Designing a minibinder against YvgO

An arginine on a helix of the stress response protein YvgO stood out at this site, a long, charged side chain beside a hydrophobic patch and an exposed strand edge. A 67-residue minibinder was modelled against that surface. All structures and binding outcomes here came from computation, not experiment.

Target: MSIPTPLNQSLNQEKPQFKTSAIDLSIGLDLLGIGNSIRDAIVQSNNRSGFVKNCMETAFYSAGQRYNVMVFNLSQGYHNGLRGVKFYGSANYHGVIYGIWVFESGQFTNQGDGGWINWAFKGWFDRNGQTVTFLKP

Starting binder: MIRRRRYRIRVYPYEDGGVIVLFTDIYEDEDGEEHEQPHLLIADNEEEAEKQFELLLKELEEEEEEQ

In silico complex, binder last:
């Protein structure tokens, strides 16, 4: 495994001075724009369930409404069977770290509490209890 | 099988002390085709970004073991 060492050493390698479009041509997404929109959701949300919903909506629309989205509280158990992941992100909302997946298909199982403070998802799916099976758009 | 692996990291600091880290995992598959998998870390400060990065690295290691 050649994964880099602690991020604090990497944080001093490059600092952008001029904003350019951060559209990744291989996946067709404005990744910095998505990140900025999620930051806006953190600031604008009044509570955890509001954030989870806003984060899901923001990711879905910022990714062009072409992909499924899952937002999940990473402090609880889950099984990640998602496929064709265009990106994975994480965000801290008032001490809780949420994962955000933008992806083509697959299955996700929530192994914890099913309340809307813990997860939200949008796209094309069939749900059976706490297991969600996502279809290609 | 992954033949070659490297990383690209971009850090976007904000006036409030927050950061966005764009971490791109770049790897070459057994057919010689290069793939990029971007990840976003959205954090209130650099220390928190570091903790999120450690979680990401742990998840990436688990994905390799499942291949």
């Amino acid at each position: 495994m050649s994964i880099p060492t602690p991020l604090n050493q990497s944080l001093n390698q490059e600092k952008p001075q001029f904003k350019t479009s951060a559209i990744d041509l291989s996946i067709g997404l404005d990744l910095l724009g998505i990140g900025n929109s999620i930051r806006d959701a953190i600031v604008q949300s009044n509570n955890r369930s509001g954030f989870v919903k806003n984060c899901m909506e923001t990711a879905f629309y910022s990714a062009g409404q072409r992909y499924n989205v899952m937002v999940f509280n990473l402090s609880q158990g889950y099984h990640n069977g998602l496929r064709g992941v265009k990106f994975y992100g994480s965000a801290n909302y008032h001490g809780v770290i949420y994962g955000i997946w933008v992806f083509e298909s697959g299955q996700f199982t929530n192994q914890g509490d099913g309340g809307w403070i813990n997860w939200a998802f949008k796209g094309w799916f069939d749900r059976n209890g706490q297991t969600v099976t996502f279809l290609k758009p | 099988m992954i033949r070659r692996r490297r990383y690209r990291i971009r850090v976007y600091p904000y006036e409030d002390g927050g950061v966005i880290v764009l971490f791109t995992d770049i790897y070459e598959d057994e057919d010689g085709e290069e793939h990029e998998q971007p990840h976003l870390l959205i954090a209130d400060n650099e220390e928190e970004a570091e903790k999120q990065f450690e979680l990401l690295l742990k998840e990436l290691e688990e994905e390799e073991e499942e291949q």

The arginine was the target's R39, which formed a salt bridge with binder D16. The binder's first two strands lay against the target's helix, while its third paired with the target's strand from Y88 to N92, and its own helix ran alongside. Each design was compared with the baseline, the best design up to that point.

The first design swapped Y to P at position 14, in the binder's first strand, where the tyrosine hydrogen-bonded to target N36 and lay against R39. The predicted affinity trailed the baseline's by a wide margin. Proline only grazed R39, the binder moved, and the D16 salt bridge disappeared. Losing the tyrosine's reach and hydroxyl probably cost the hold on this helix.

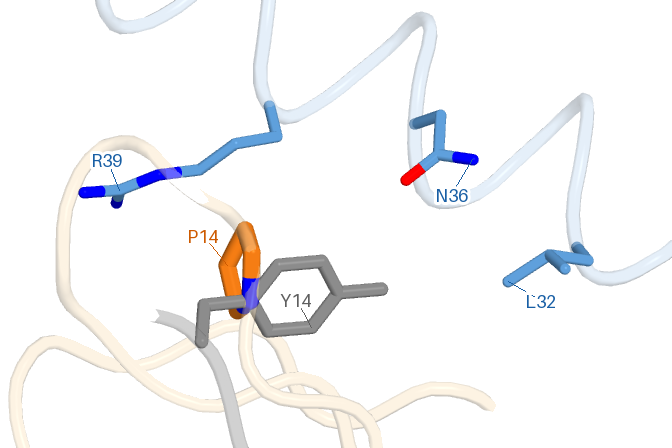
Y to P at position 14 near target L32, N36 and R39, with the old side chain gray, the new one orange and target residues blue. These views use one predicted model apiece and draw its polar contacts as dashes; a bond that most other predictions lack is treated as absent in the text.

The next design combined P to K at position 38, in the third strand, with L to F at position 55, in the helix. The proline had rested on target I27, L31 and F87, and the leucine had brushed I97. The binder bearing both was predicted to underperform the baseline badly. It could not be placed reliably on the target. A charge in that hydrophobic patch was a plausible cause, but the swaps were not separated.

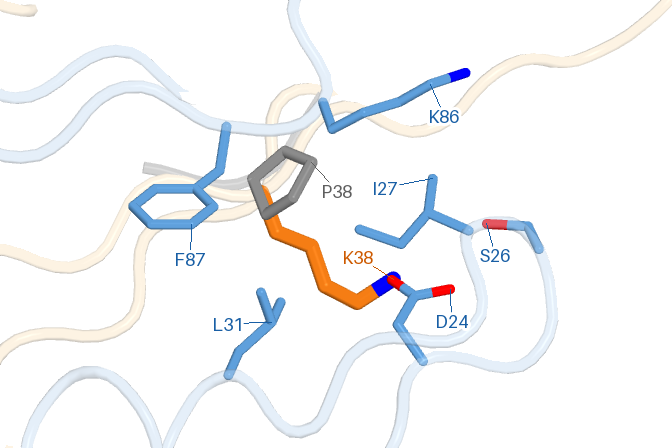
P to K at position 38, overlaid on the baseline's pose, near target I27, L31 and F87.

I to V at position 20 shortened a second-strand residue that touched target L32, G35 and R39. This variant's modelled binding fell far below the baseline's. No dependable pose emerged, suggesting that isoleucine's extra carbon helped seat the binder against the target's helix.

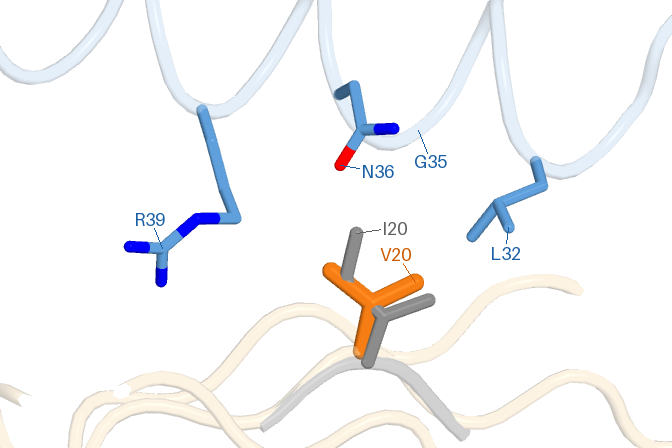
I to V at position 20, overlaid on the baseline's pose, near target L32, G35 and R39.

Y to T at position 7 came with I to V at position 42. The first-strand tyrosine had skimmed target M1, S2 and P4, while the third-strand isoleucine touched I38 and A91 and made backbone hydrogen bonds with S90 and N92. This form was expected to grip about as tightly as the baseline, which stayed. Threonine made no lasting contact, but valine preserved the isoleucine's interactions, as might be expected of a similar branched side chain.

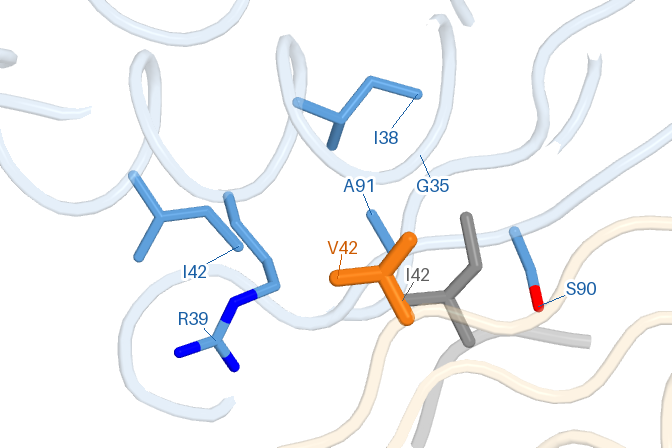
I to V at position 42 near target I38, S90 and A91.

L to W at position 60 enlarged a helix residue that had no consistent contact with the target. The computed affinity trailed the baseline's. Tryptophan reached target P4, a gain that did not explain the decline.

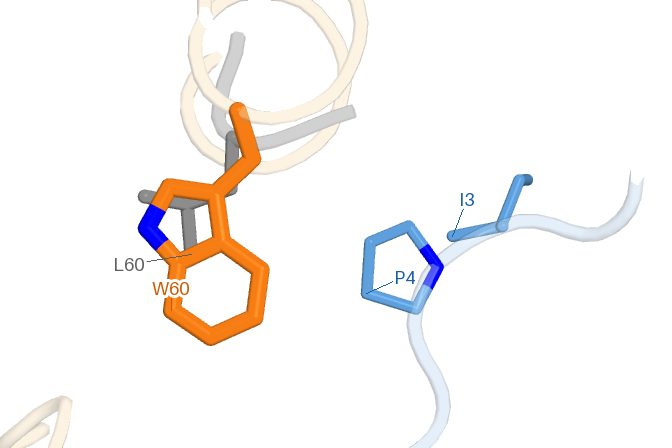
L to W at position 60 near target I3 and P4.

E to D at position 48 shortened a helix residue that lay against target N92 and hydrogen-bonded to it. The binder bearing aspartate outperformed the baseline in the prediction and replaced it. The bond survived and the binder repositioned, bringing its D44, L55 and E59 to target N92, I97 and Y78 respectively, though its P38 left target F87. The shorter side chain may have let the helix settle closer.

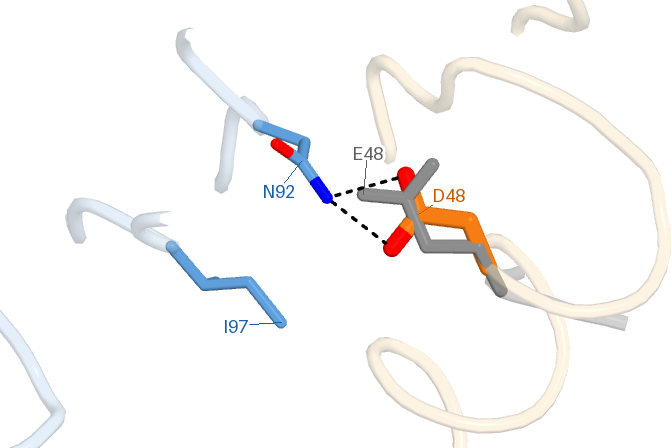
E to D at position 48 near target N92 and I97.

E to M at position 59, farther along the helix, removed that new hydrogen bond to target Y78. The variant's predicted binding surpassed the baseline's, and this swap was carried forward too. Methionine lay against target Y88, binder P38 regained target F87, and binder Q37 bonded to the backbone of target K86. A flexible, nonpolar side chain probably suited these aromatic surroundings better than a charge.

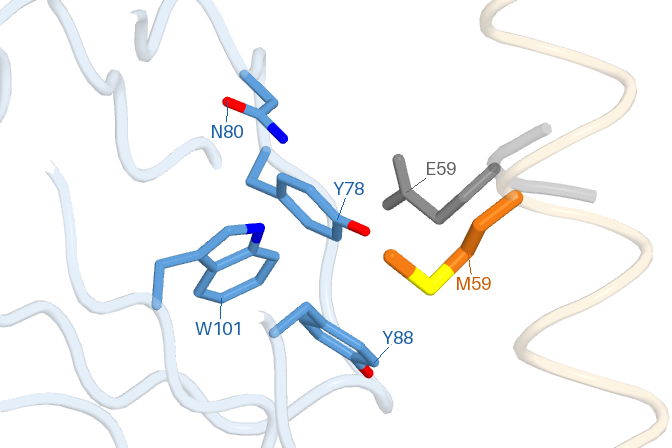
E to M at position 59 near target Y78, Y88 and W101.

V to P at position 11 was paired with I to V at position 42. The first-strand valine had touched target L7, and the isoleucine now met G35 as well as I38 and A91. This form was modelled to hold about as tightly, leaving the baseline in place. The binder shifted, losing those L7 and G35 contacts while its M59 reached target W101. The strand pairing persisted, perhaps explaining the tolerance.

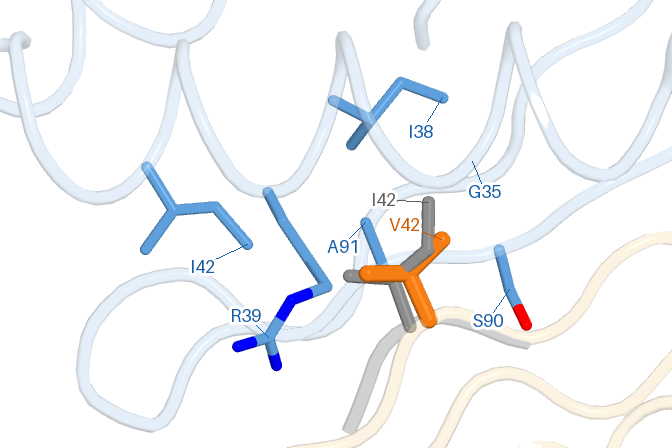
I to V at position 42 near target G35, I38 and A91.

G to F at position 18 put a ring in the second strand where glycine had scarcely met target R39. The predicted affinity fell short of the baseline's. Phenylalanine contacted target R39, I42 and V43, but the binder moved, so the added bulk may have disturbed the fit.

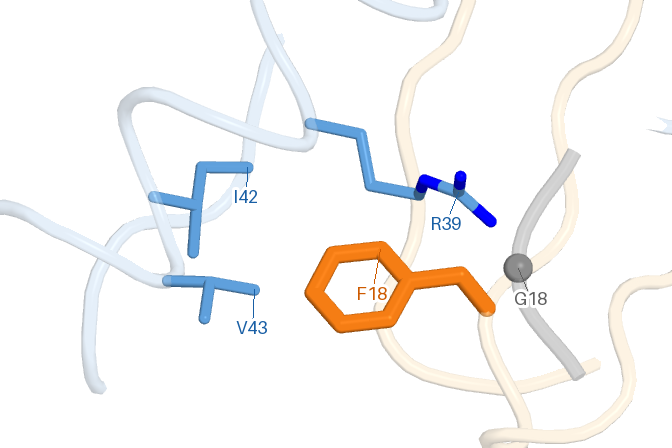
G to F at position 18 near target R39, I42 and V43.

R to E at position 6 reversed a first-strand charge that had no stable target partner. The binder bearing it performed like the baseline in the model and was not kept. Glutamate found no partner either, which probably made the charge unimportant, although the binder moved and its Q37 lost the bond to target K86.

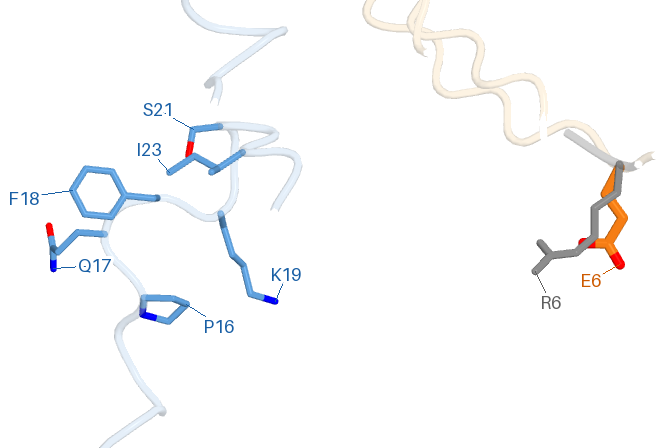
R to E at position 6 near target P16, Q17 and K19.

L to I at position 40 altered a third-strand residue that touched target I34, G35 and F87 and paired through its backbone with Y88 and S90. The variant's computed binding paralleled that of the baseline, which stood. Isoleucine traded G35 for L31 and kept the pairing, suggesting that either aliphatic shape could fill the space.

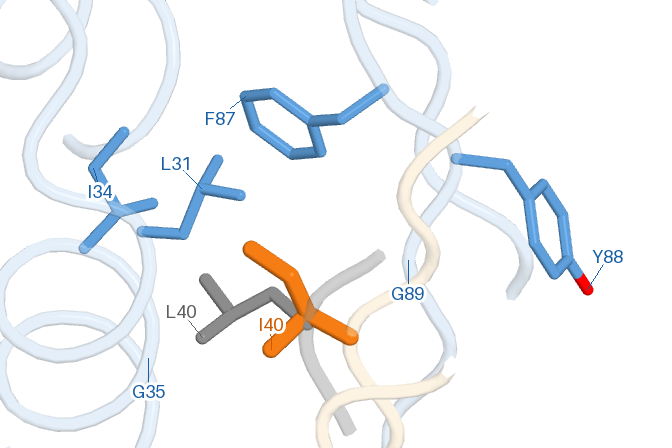
L to I at position 40 near target L31, I34, G35 and F87.

Y to W at position 14 replaced the tyrosine that bonded to target N36 and leaned on R39. The tryptophan form was predicted to grip far less tightly than the baseline. It still touched R39, but the N36 bond vanished and binder I20 lost its own contact with R39. Proline had also forfeited the N36 bond, pointing to a need for tyrosine's shape and hydroxyl.

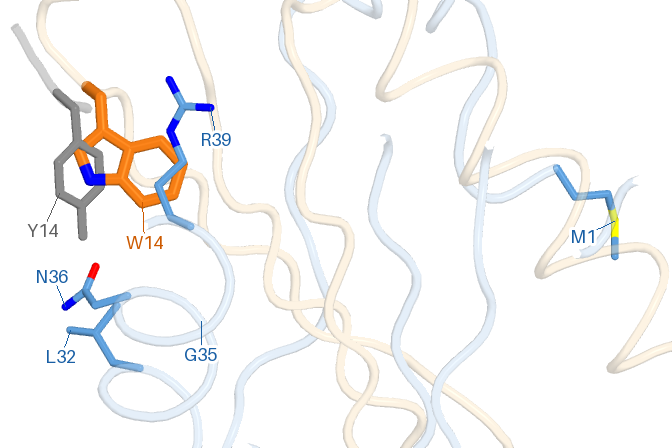
Y to W at position 14 near target N36 and R39.

R to W at position 6 came with D to N at position 48. The arginine had no regular contact, whereas the aspartate hydrogen-bonded to target N92. The affinity computed for the pair trailed the baseline's. Tryptophan just grazed target L11, asparagine touched N92 without the bond, and the binder shifted. The missing bond was a likely contributor, though neither swap was tested alone.

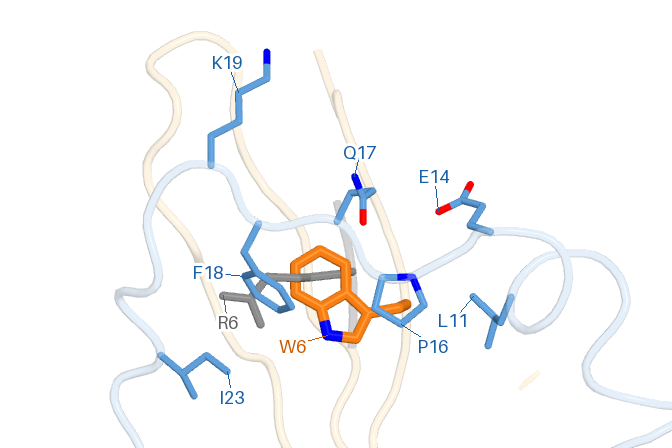
R to W at position 6 near target L11, E14 and P16.

Q to N at position 52 shortened a helix residue that bonded to target S90 and rested against S90 and I97. The binder bearing it was predicted to underperform the baseline severely. Asparagine bonded to both S90 and N92, but binder I42, D44 and D48 all lost their interactions with N92. The new bond apparently came at the expense of a more valuable network.

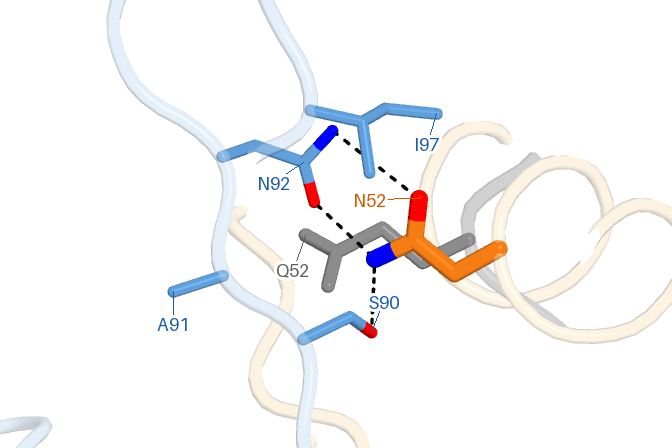
Q to N at position 52 near target S90, N92 and I97.

P to I at position 38 replaced the proline that sat on target L31 and F87 and made a backbone hydrogen bond with Y88. The variant's modelled binding was far weaker than the baseline's. Isoleucine retained only L31, and binder Q37 lost its bonds to the backbone of target V85 and K86. With the earlier lysine design, this suggested that proline's ring and backbone geometry mattered beyond hydrophobicity.

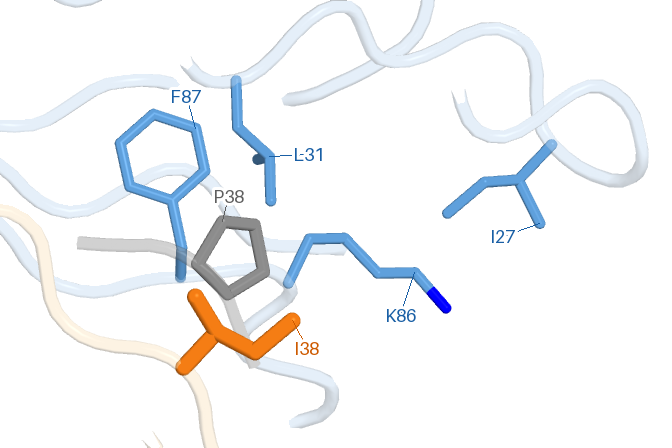
P to I at position 38 near target L31, K86 and F87.

L to I at position 22, in the second strand, was combined with H to Y at position 39, in the third. The leucine had touched target L31 and the histidine Y88. This form was predicted to grip more tightly and became the baseline. Isoleucine reached both L31 and L32, and tyrosine stayed against Y88, although binder P38 slipped off target F87. Broader hydrophobic coverage or better ring contact could have helped, but the credit belonged to the pair.

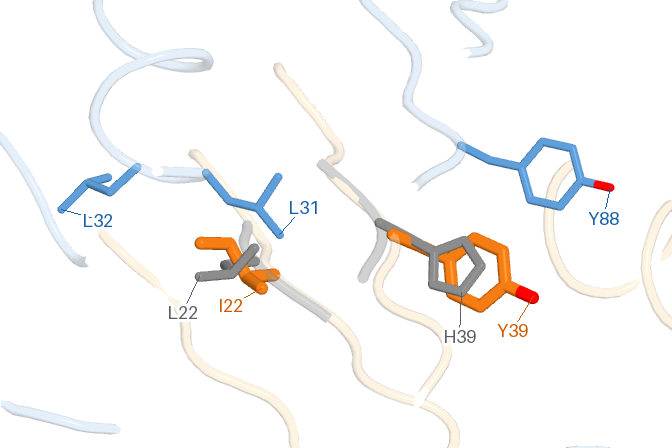
L to I at position 22 and H to Y at position 39 near target L31, L32 and Y88.

I to V at position 42 was then made alone, trimming the side chain that touched target G35, I38 and A91. The predicted affinity roughly equalled the baseline's, and isoleucine stayed. Valine gave up G35 but kept the rest, including the backbone bonds to S90 and N92, so the extra carbon again seemed dispensable.

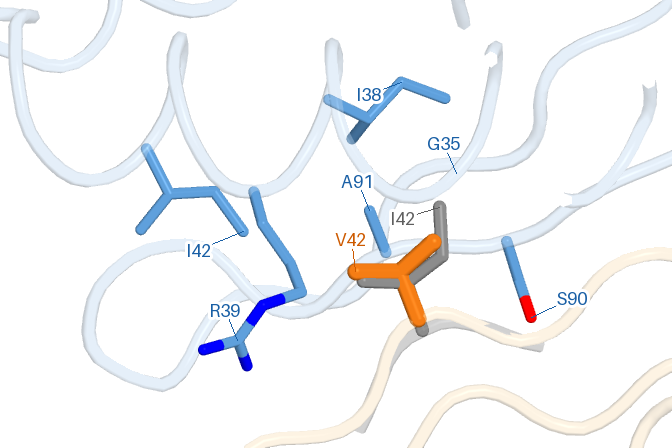
I to V at position 42 near target G35, I38, S90 and A91.

D to I at position 44 changed a loop residue lying against target N92. The binder bearing it was computed to perform like the baseline and was not adopted. Isoleucine touched N92 too, implying that this contact did not need a charge.

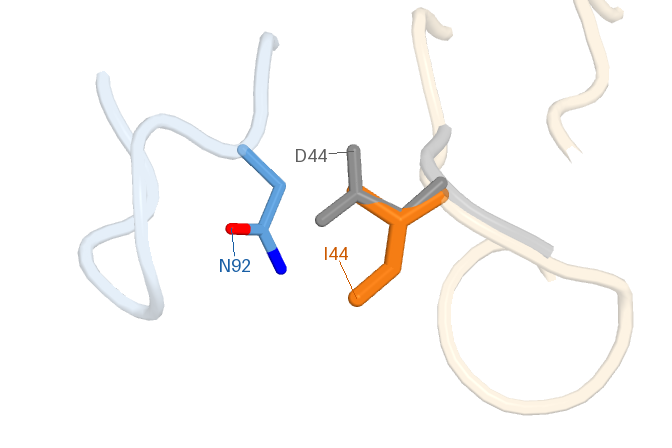
D to I at position 44 near target N92.

The best design overall carried E to D at position 48, E to M at position 59, L to I at position 22 and H to Y at position 39. It was predicted to bind far better than the starting design, with a confidently modelled interface.

Final binder: MIRRRRYRIRVYPYEDGGVIVIFTDIYEDEDGEEHEQPYLLIADNEEDAEKQFELLLKMLEEEEEEQ

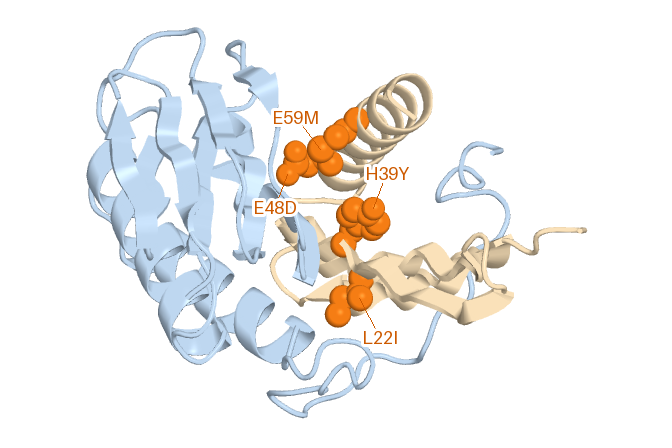
The final complex, with the target pale blue, the binder pale orange and side chains that differ from the start as orange spheres.

Against the target's helix, the predictions favored tyrosine at binder position 14 to bond with N36 and isoleucine at 20 to span L32, G35 and R39, with D16 keeping its salt bridge to R39. Along the target's strand edge, they favored proline at binder position 38 and aliphatic residues at 40 and 42, where similar side chains were tolerated and the backbone pairing held. In the binder's helix, they favored aspartate at 48 for target N92, glutamine at 52 for S90 and methionine at 59 for Y88. Isoleucine at 22 and tyrosine at 39 were supported as a pair, while binder positions 6 and 44 each tolerated a change of charge.

The predictions argued against large rings at binder positions 18 and 60, shorter side chains at 20 and 52, and replacing the binder's Y14 or P38. Above all, they favored keeping the hydrogen bonds to target N36 and N92, since added contacts elsewhere did not make up for losing them.